# Antibody recognition of the bacterial RNA-binding protein KhpA

The target, KhpA: MTEARNSDPASLVEYIARSLVRNPDDVQVLPVKSPASLILELRVNKDDIGMIIGKGGRIAKAVRVLLNAISVKKIILDDGREERYQKVLLEIVDEA

The starting antibody Fv, numbered sequentially along each chain: VH: EVKLVESEGGLVQPGSSMKFSCTASGFFFDNYWMAWVRQVPGKGLEWVANIEGLSLYIDYLDSLKSRFIISRDNAKNILYLQMSSLKSEDTATYYCARSDSVGRGRYWGQGTTLTVSS VL: DIVMTQSQKFMSTSVGDRVSVTCKASQNINNFLAWYQQKPGQSPKALIYSASNRYSGVPDRFTGSGSGTDFTLTINNVQSEDLAYFCQQTYNFPFTFGGGTKLEIK

Structure prediction before any mutation:
């Protein structure tokens, strides 16, 4: 394989989340699109939410800073087209 | 317990300035978008401005962005709204809200009333 | 700006009834819709996000449905207080609200 597999923000979040949690197979990143923003909805096992947020919220904050700083604010659609966004935002889904 | 408490409102003349604050507790303040939403009595709600947890993004209602400034002090857990050149149409109850990236206001303060009247 | 329309400003009902509050968006907003309840003299209270998901602590007598442009909040077993219900699109800033629907209890 000659192409990079982690070329978009959703793959970055997924990689980080899988590296932090006890249940990596439960990690799901759903890209949700609005006109100006790519919202990355991160779902994890409920027992792993604390690992993603971190003490004092420091892990979640660091991920948000990274997403703000990345130069590649796009996703690749199923038909191969690119969509670009002004913002890439993380939402950690808290399912009670 | 999530708690949001807005500063005291007031009666001011057109052209005046006013600053609201909102003190937050019960959550990691700098992980959340915060917003100001206003309501004219008997009418609907209007999303005035919002600010990302680390101030990385700020959005304003276009008609207000020349006169209103949202800011936050994460060391003190305080959200601010600085309003200048006030007009009678700015008369409303102003709510501090804890939001997310798409404007879902999960928790709201009790509201604080601004009256702009000559 | 996306215009949110709640065509009925008032709805007459009785305690225990089932009512449906409607909301229409001026363009497709997928499921980016929230519902709020507001009691007289109080701030809004969040009920529903993403068109159909109840927040924790919201009774299951509140049910959200719809997608695209047409949305409904169904309220079973209406309570005895006069309450207002607002929809909000969460698709694009500014996150505009409907004008509200007030239930008038007979």
């Amino acid at each position: 394989m000659t192409e990079a597999r982690n070329s978009d923000p959703a793959s970055l979040v997924e990689y980080i989340a899988r590296s932090l949690v006890r249940n990596p197979d439960d990690v799901q990143v759903l890209p949700v699109k609005s006109p100006a923003s790519l919202i990355l909805e991160l779902r994890v096992n409920k027992d792993d939410i604390g690992m993603i947020i971190g003490k004092g919220g420091r892990i979640a904050k660091a991920v948000r800073v990274l997403l703000n700083a990345i130069s590649v604010k796009k996703i690749i659609l199923d038909d191969g087209r690119e969509e670009r966004y002004q913002k890439v935002l993380l939402e950690i889904v808290d399912e009670a | 317990e999530v708690k949001l408490v807005e500063s005291e409102g007031g009666l001011v003349q057109p052209g005046s300035s006013m600053k609201f604050s909102c003190t937050a507790s019960g959550f990691f303040f700098d992980n959340y978008w915060m917003a100001w939403v206003r309501q004219v009595p008997g009418k609907g709600l209007e999303w005035v401005a919002n600010i990302e947890g680390l101030s990385l993004y700020i959005d304003y209602l276009d008609s207000l962005k020349s006169r209103f400034i949202i800011s936050r002090d994460n060391a003190k857990n305080i959200l601010y709204l600085q309003m200048s050149s006030l007009k009678s149409e700015d008369t409303a109850t102003y709510y501090c809200a804890r939001s997310d990236s798409v404007g879902r206001g999960r928790y709201w303060g009790q509201g604080t009333t601004l009256t702009v009247s000559s | 700006d996306i215009v949110m329309t709640q065509s009925q400003k008032f709805m007459s009902t009785s305690v225990g009834d089932r009512v449906s509050v409607t909301c229409k968006a001026s363009q497709n907003i997928n499921n980016f819709l929230a519902w709020y309840q507001q009691k007289p003299g109080q701030s809004p209270k969040a009920l529903i996000y993403s068109a159909s998901n109840r927040y924790s602590g919201v009774p299951d007598r509140f049910t959200g449905s719809g997608s695209g442009t047409d949305f409904t909040l169904t309220i079973n077993n209406v309570q005895s207080e006069d309450l207002a219900y607002f929809c909000q699109q969460t698709y694009n800033f500014p996150f505009t609200f409907g004008g509200g629907t007030k239930l008038e209890i007979k």

Every structure and effect described here is a computed prediction, and none has been confirmed by experiment.

## Heavy Tyr57 to Arg

Heavy Tyr57, in CDR-H2, hydrogen-bonds to target Asn68 and rests against target Lys87 and Leu89. From what the model says, mutating it to Arg likely diminishes binding greatly.

No reliable bound arrangement emerges, so the starting design remains the incumbent. The probable cost is the aromatic ring, whose flat face suits leucine and the hydrocarbon stem of lysine.

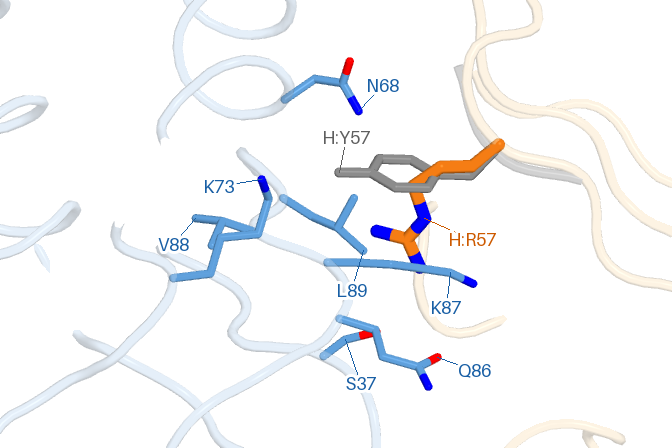
Heavy Tyr57 to Arg, overlaid on the earlier pose near target Asn68, Lys87 and Leu89, with the old side chain gray, the new one orange and target residues blue. Each close-up shows one of several predicted models, with close polar atoms joined by dashes; some don't hold up in repeat predictions, and the text doesn't count them.

## Heavy Tyr57 to Glu, light Tyr91 to Leu

This candidate replaces the same heavy tyrosine together with light Tyr91, which lies against target Pro35 from CDR-L3. Should both mutations be made, recognition is predicted to deteriorate sharply.

Again the antibody cannot be placed with confidence, and the incumbent stands. A charge complementary to target Lys87 does not appear to make up for the lost rings, though either mutation could be responsible.

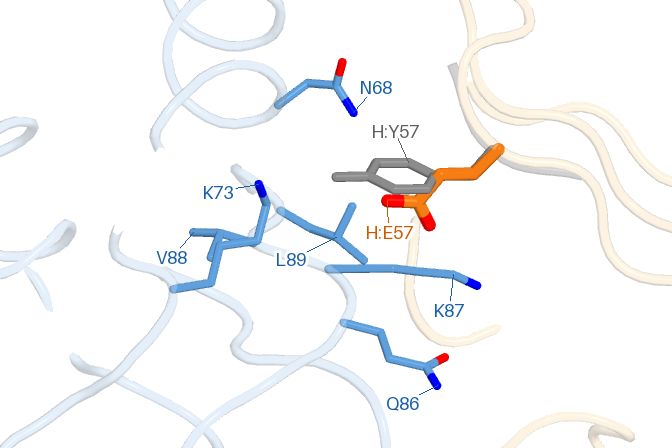
Heavy Tyr57 to Glu, overlaid on the earlier pose near target Asn68, Lys87 and Leu89.

## Light Phe32 to Leu

Light Phe32, in CDR-L1, makes a nonpolar contact with Val32 on a target strand. The predicted binding verdict for Leu at this position: improved.

Leucine keeps that contact, and the candidate becomes the incumbent. A smaller aliphatic side chain may fit the valine more comfortably, but the contacts alone do not explain the gain.

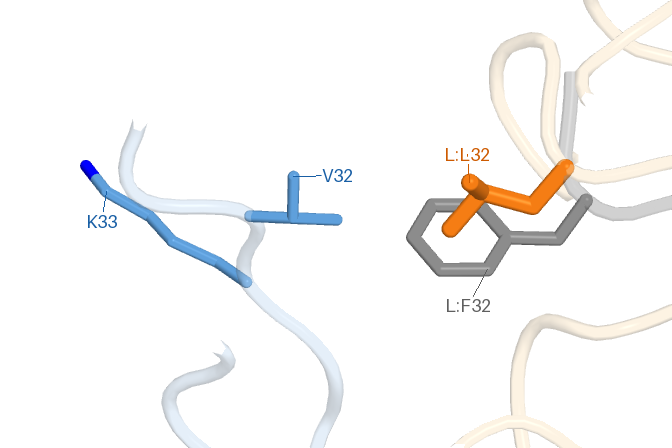
Light Phe32 to Leu, beside target Val32 and Lys33.

## Heavy Ser101 to His, light Asn92 to Ile

Heavy Ser101, in CDR-H3, touches target Leu89 and Glu91, with backbone and side-chain hydrogen bonding to the glutamate. Light Asn92 meets target Pro35. The expected affinity class for this pair: severely compromised.

The complex has no dependable geometry, and neither mutation is kept. Histidine may be too bulky for the serine's place against the strand, although its effect cannot be separated from the isoleucine's.

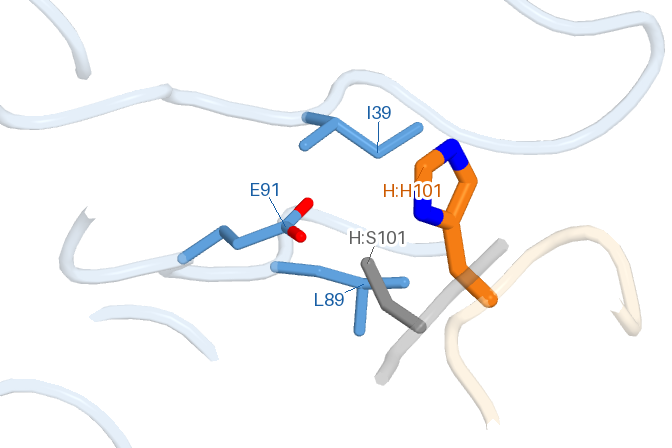
Heavy Ser101 to His, with target Ile39, Leu89 and Glu91.

## Heavy Tyr57 to Trp, light Arg54 to Gln

Heavy Tyr57 spans target Asn68, Lys87 and Leu89, while light Arg54, in CDR-L2, only grazes target Ala96. When it comes to these mutations, modelled binding stays about where it was.

Tryptophan preserves the hydrogen bond to target Asn68 and the contact with Lys87, which suggests that another aromatic hydrogen-bond donor can serve here. Light Gln54 has no lasting partner, while heavy Tyr32 and Arg98 gain hydrogen bonds to target Glu95 and Ala96, respectively. With no clear advantage to the candidate, the incumbent stays.

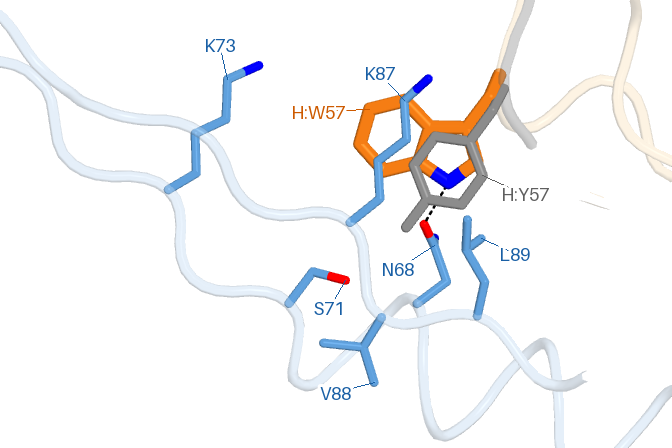
Heavy Tyr57 to Trp, among target Asn68, Lys87 and Leu89.

## Heavy Val102 to Pro, light Phe93 to Asp

Heavy Val102, in CDR-H3, leans on target Ile39, whereas light Phe93, in CDR-L3, makes no consistent contact. From what the model says, the pair likely enhances binding.

Heavy Pro102 now meets target Leu89, and heavy Ser101 gives up its hydrogen bonding to target Glu91. That glutamate gains a salt bridge to heavy Arg104. Target Glu95 forms a backbone hydrogen bond with light Ser56, though it also comes near the like charge of heavy Asp100. Proline plausibly reshapes the loop, but an indirect contribution from light Asp93 cannot be excluded. Both mutations enter the incumbent.

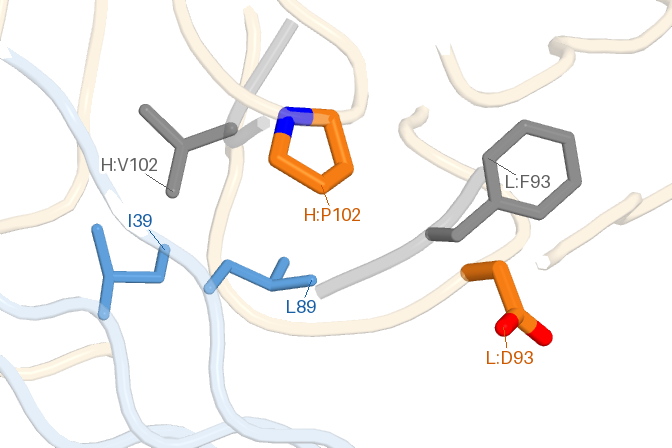
Heavy Val102 to Pro and light Phe93 to Asp, with target Ile39 and Leu89.

## Heavy Asn31 to Gln, heavy Asp100 to Gly, light Asn92 to Asp

Heavy Asn31, in CDR-H1, hydrogen-bonds to target Arg64 and the backbone of target Gly57. Heavy Asp100 sits near the target's similarly charged Glu91 and Glu95, and light Asn92 touches target Pro35. Should all three change, recognition is expected to deteriorate markedly.

Heavy Gln31 keeps the backbone bond but loses target Arg64, heavy Gly100 scarcely reaches target Glu91, and light Asp92 stays on target Pro35. Any relief of repulsion seems outweighed, perhaps by the lost bond or a floppier CDR-H3. The incumbent holds.

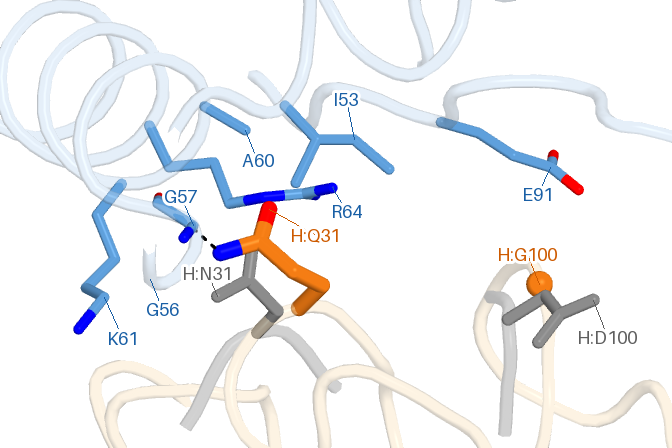
Heavy Asn31 to Gln and Asp100 to Gly, with target Gly57, Arg64 and Glu91.

## Heavy Tyr57 to Ser, light Ser56 to Gly

Heavy Tyr57 still engages target Asn68, Lys87 and Leu89, and light Ser56, in CDR-L2, hydrogen-bonds with target Glu95. The computed binding verdict for the pair: greatly worsened.

Heavy Ser57 hydrogen-bonds to target Lys87 but supplies none of the ring's packing. Light Gly56 only brushes target Glu95, which also loses its contact with light Tyr55 and its salt bridge to heavy Arg106. Both sites probably suffer, and the candidate is dropped.

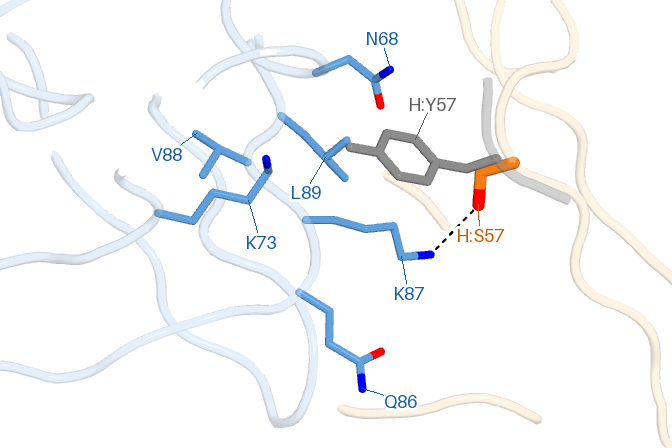
Heavy Tyr57 to Ser, near target Asn68, Lys87 and Leu89.

## Heavy Asn31 to Phe, heavy Asp100 to Gly

These mutations remove the amide bonded to target Gly57 and Arg64 and the carboxylate beside target Glu91 and Glu95. Their predicted affinity class: heavily compromised.

Heavy Phe31 lies against target Ala60, Arg64 and Ile92 and makes a backbone hydrogen bond with the arginine, but the bond to target Gly57 is gone. Heavy Gly100 makes little contact, and target Glu95 again parts from heavy Arg106 and light Tyr55. Added nonpolar contact apparently fails to repay the polar losses, and the incumbent remains.

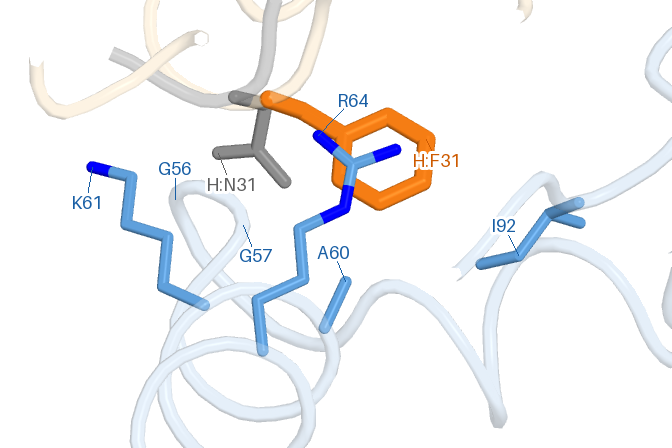
Heavy Asn31 to Phe, with target Gly57, Ala60, Arg64 and Ile92.

## Heavy Ser101 to Pro, heavy Arg104 to Lys, light Tyr91 to Trp

In the incumbent, heavy Ser101 only skims target Ile39 and Glu91, heavy Arg104 pairs with that glutamate, and light Tyr91 covers target Ser34 and Pro35. When it comes to this combination, predicted binding gets better.

Heavy Pro101 settles against target Ile39 and Glu91, heavy Lys104 keeps the salt bridge while lying closely along the glutamate, and light Trp91 covers the same loop residues as the tyrosine. Heavy Asp100 no longer crowds target Glu91, although heavy Asn31 loses its bond to target Arg64 and heavy Tyr57 leaves target Leu89. Consecutive prolines may hold CDR-H3 in a shape that fits the target's strands, but no single mutation can take the credit. All three are carried forward.

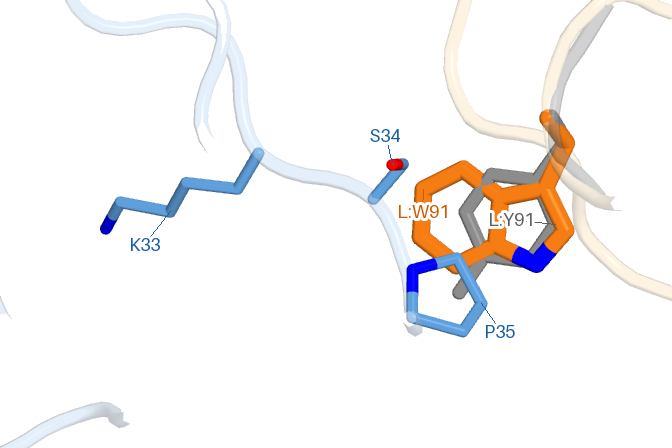
Light Tyr91 to Trp, beside target Lys33, Ser34 and Pro35.

## Heavy Tyr57 to Val

Heavy Tyr57 now rests only on target Lys87. From what the model says, mutation to Val likely diminishes binding.

Valine hardly reaches the lysine and is not adopted. Hydrophobic character alone seems insufficient without the length and breadth of a ring.

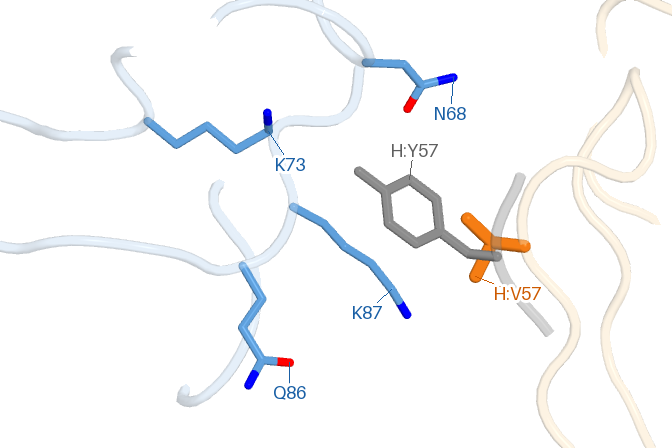
Heavy Tyr57 to Val, near target Asn68 and Lys87.

## Heavy Asn31 to Phe

Heavy Asn31 hydrogen-bonds to the backbone of target Gly57 and touches target Lys61. Should it alone become Phe, recognition is predicted to deteriorate.

The new residue contacts target Ala60, Lys61, Arg64 and Ile92, with a backbone hydrogen bond to the arginine, which also gains a salt bridge to heavy Asp100. Even so, the incumbent prevails. A small amide that satisfies exposed target backbone appears to be worth more than broad contact with the helix.

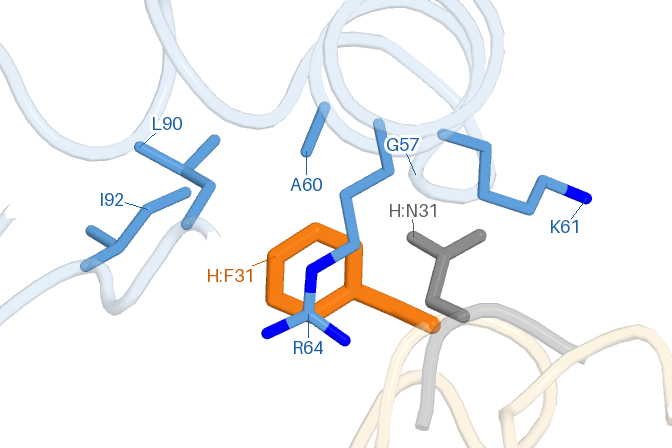
Heavy Asn31 to Phe, among target Gly57, Ala60, Lys61, Arg64 and Ile92.

## Heavy Asn31 to Phe, heavy Asp100 to Gly, light Leu32 to Phe

Heavy Asn31 holds target Gly57 and Lys61, heavy Asp100 now merely grazes target Leu90, and light Leu32 meets target Val32. The modelled binding verdict for the three mutations: worsened.

Heavy Phe31 again trades the bond to target Gly57 for contact along the helix, and heavy Gly100 has no regular partner. The restored light Phe32 reaches target Ser34 as well as Val32. Elsewhere, heavy Phe28 leaves target Ile53 and Gly57, and heavy Lys104 loses its salt bridge. These losses may outweigh the gains, and the incumbent is retained.

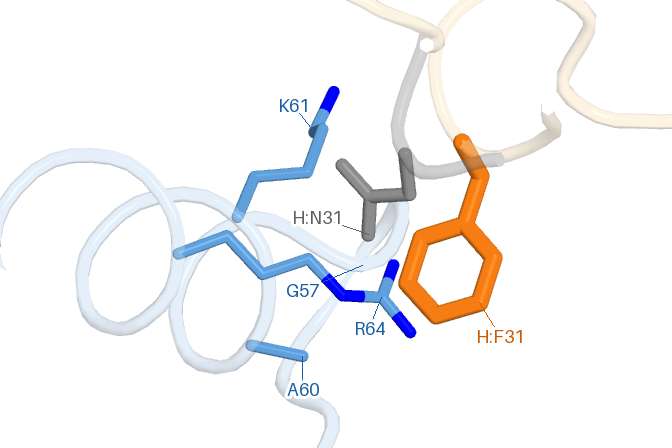
Heavy Asn31 to Phe, beside target Gly57, Ala60, Lys61 and Arg64.

## Heavy Tyr32 to Glu

Heavy Tyr32, in CDR-H1, lies against target Glu95 and hydrogen-bonds to it. The expected affinity class for Glu here: compromised.

Heavy Glu32 makes no sustained contact with the target and is not kept. The likely reason is that it gives up the ring and hydroxyl while presenting a negative charge to an acidic chain end.

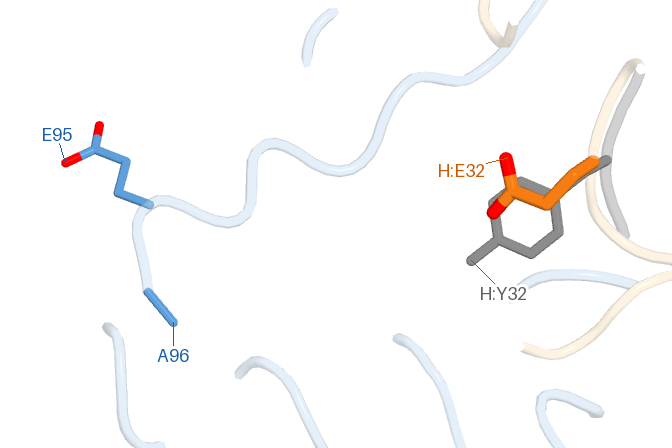
Heavy Tyr32 to Glu, with target Glu95 and Ala96.

## Heavy Asn31 to Phe, heavy Asp100 to Gly, heavy Arg106 to Phe

Heavy Asn31 engages target Gly57 and Lys61, heavy Asp100 brushes target Leu90, and heavy Arg106, in CDR-H3, no longer has a stable target partner. When it comes to these mutations, computed binding gets much worse.

Heavy Phe31 meets target Ile53, Ala60 and Arg64, while neither of the other new residues engages the target. Heavy Phe28, Pro102 and Lys104 lose their respective interactions with target Ile53, Leu89 and Glu91, suggesting that both loops are disturbed. The incumbent is unchanged.

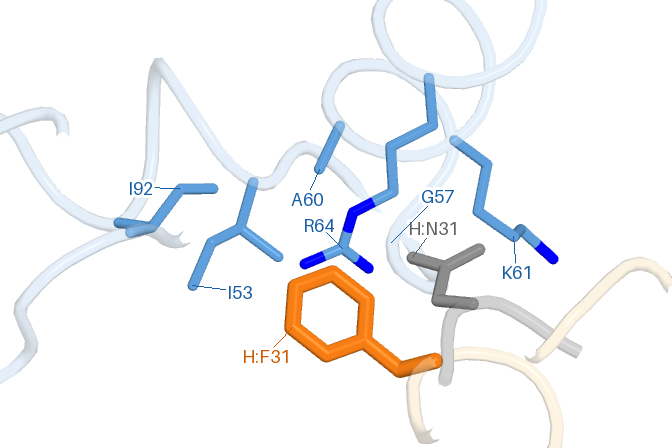
Heavy Asn31 to Phe, near target Ile53, Ala60 and Arg64.

## Heavy Asn31 to Phe, heavy Arg106 to Phe

This candidate leaves heavy Asp100 intact, replacing only the asparagine bonded to target Gly57 and the arginine that lacks a target partner. From what the model says, the pair likely diminishes binding greatly.

Heavy Phe31 touches target Ile53, Gly57, Ala60 and Lys61 without hydrogen bonding. Heavy Phe28 loses target Ile53, and heavy Pro101 loses target Ile39. The predicted loss exceeds that for heavy Phe31 alone, which implicates heavy Phe106. Since that residue stays off the target, its effect is presumably indirect, through loop shape or overall charge. Neither mutation is kept.

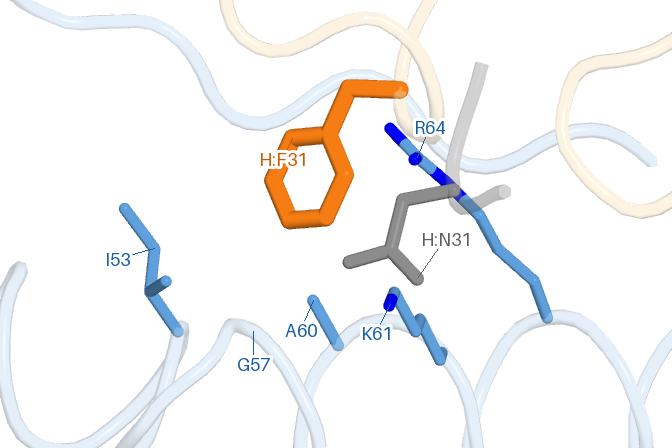
Heavy Asn31 to Phe, with target Ile53, Gly57, Ala60 and Lys61.

## The final incumbent

The best design overall carries heavy Ser101 to Pro, Val102 to Pro and Arg104 to Lys, with light Phe32 to Leu, Tyr91 to Trp and Phe93 to Asp. Its interface is modelled with confidence, and its predicted binding is far better than the starting design's.

Its sequence: VH: EVKLVESEGGLVQPGSSMKFSCTASGFFFDNYWMAWVRQVPGKGLEWVANIEGLSLYIDYLDSLKSRFIISRDNAKNILYLQMSSLKSEDTATYYCARSDPPGKGRYWGQGTTLTVSS VL: DIVMTQSQKFMSTSVGDRVSVTCKASQNINNLLAWYQQKPGQSPKALIYSASNRYSGVPDRFTGSGSGTDFTLTINNVQSEDLAYFCQQTWNDPFTFGGGTKLEIK

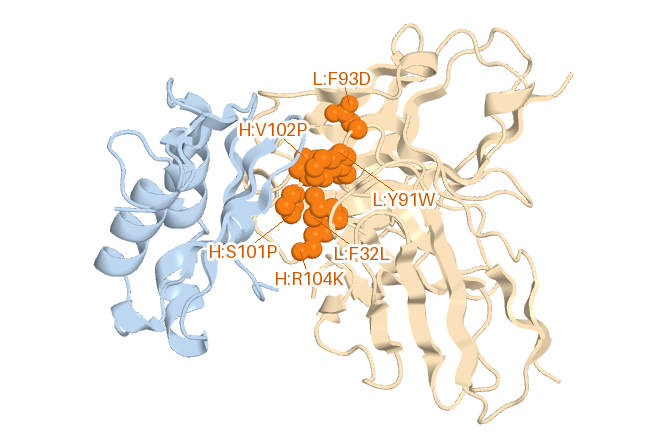
The final complex, with the target pale blue, the antibody pale orange and side chains that differ from the start as orange spheres.

## What KhpA asks of a binder

Along the target's helical surface, the predictions favor an aromatic heavy Phe28 against target Ile53, Gly56 and Gly57, an acidic heavy Asp30 paired with target Lys61, and a small amide at heavy 31 bonded to the backbone of target Gly57. At the target's chain end, they favor heavy Tyr32 against Glu95.

Across the strands, they favor aromatic side chains over target Lys87, namely heavy Trp33 and Tyr, or possibly Trp, at heavy 57. Prolines at heavy 101 and 102 fit against target Ile39 and Leu89, while a positive charge at heavy 104 answers target Glu91. In the light chain, Leu32 suits target Val32, and an aromatic ring at light 91 covers target Ser34 and Pro35. Several of these preferences rest on mutations made in groups.

The predictions disfavor a nonaromatic residue at heavy 57, Phe at heavy 31, an acid at heavy 32 and, at least alongside heavy Phe31, Phe at heavy 106. Gly at heavy 100 appears only in losing candidates, though never alone. Extra contact is no assurance of better predicted binding when it costs a well-placed hydrogen bond or salt bridge.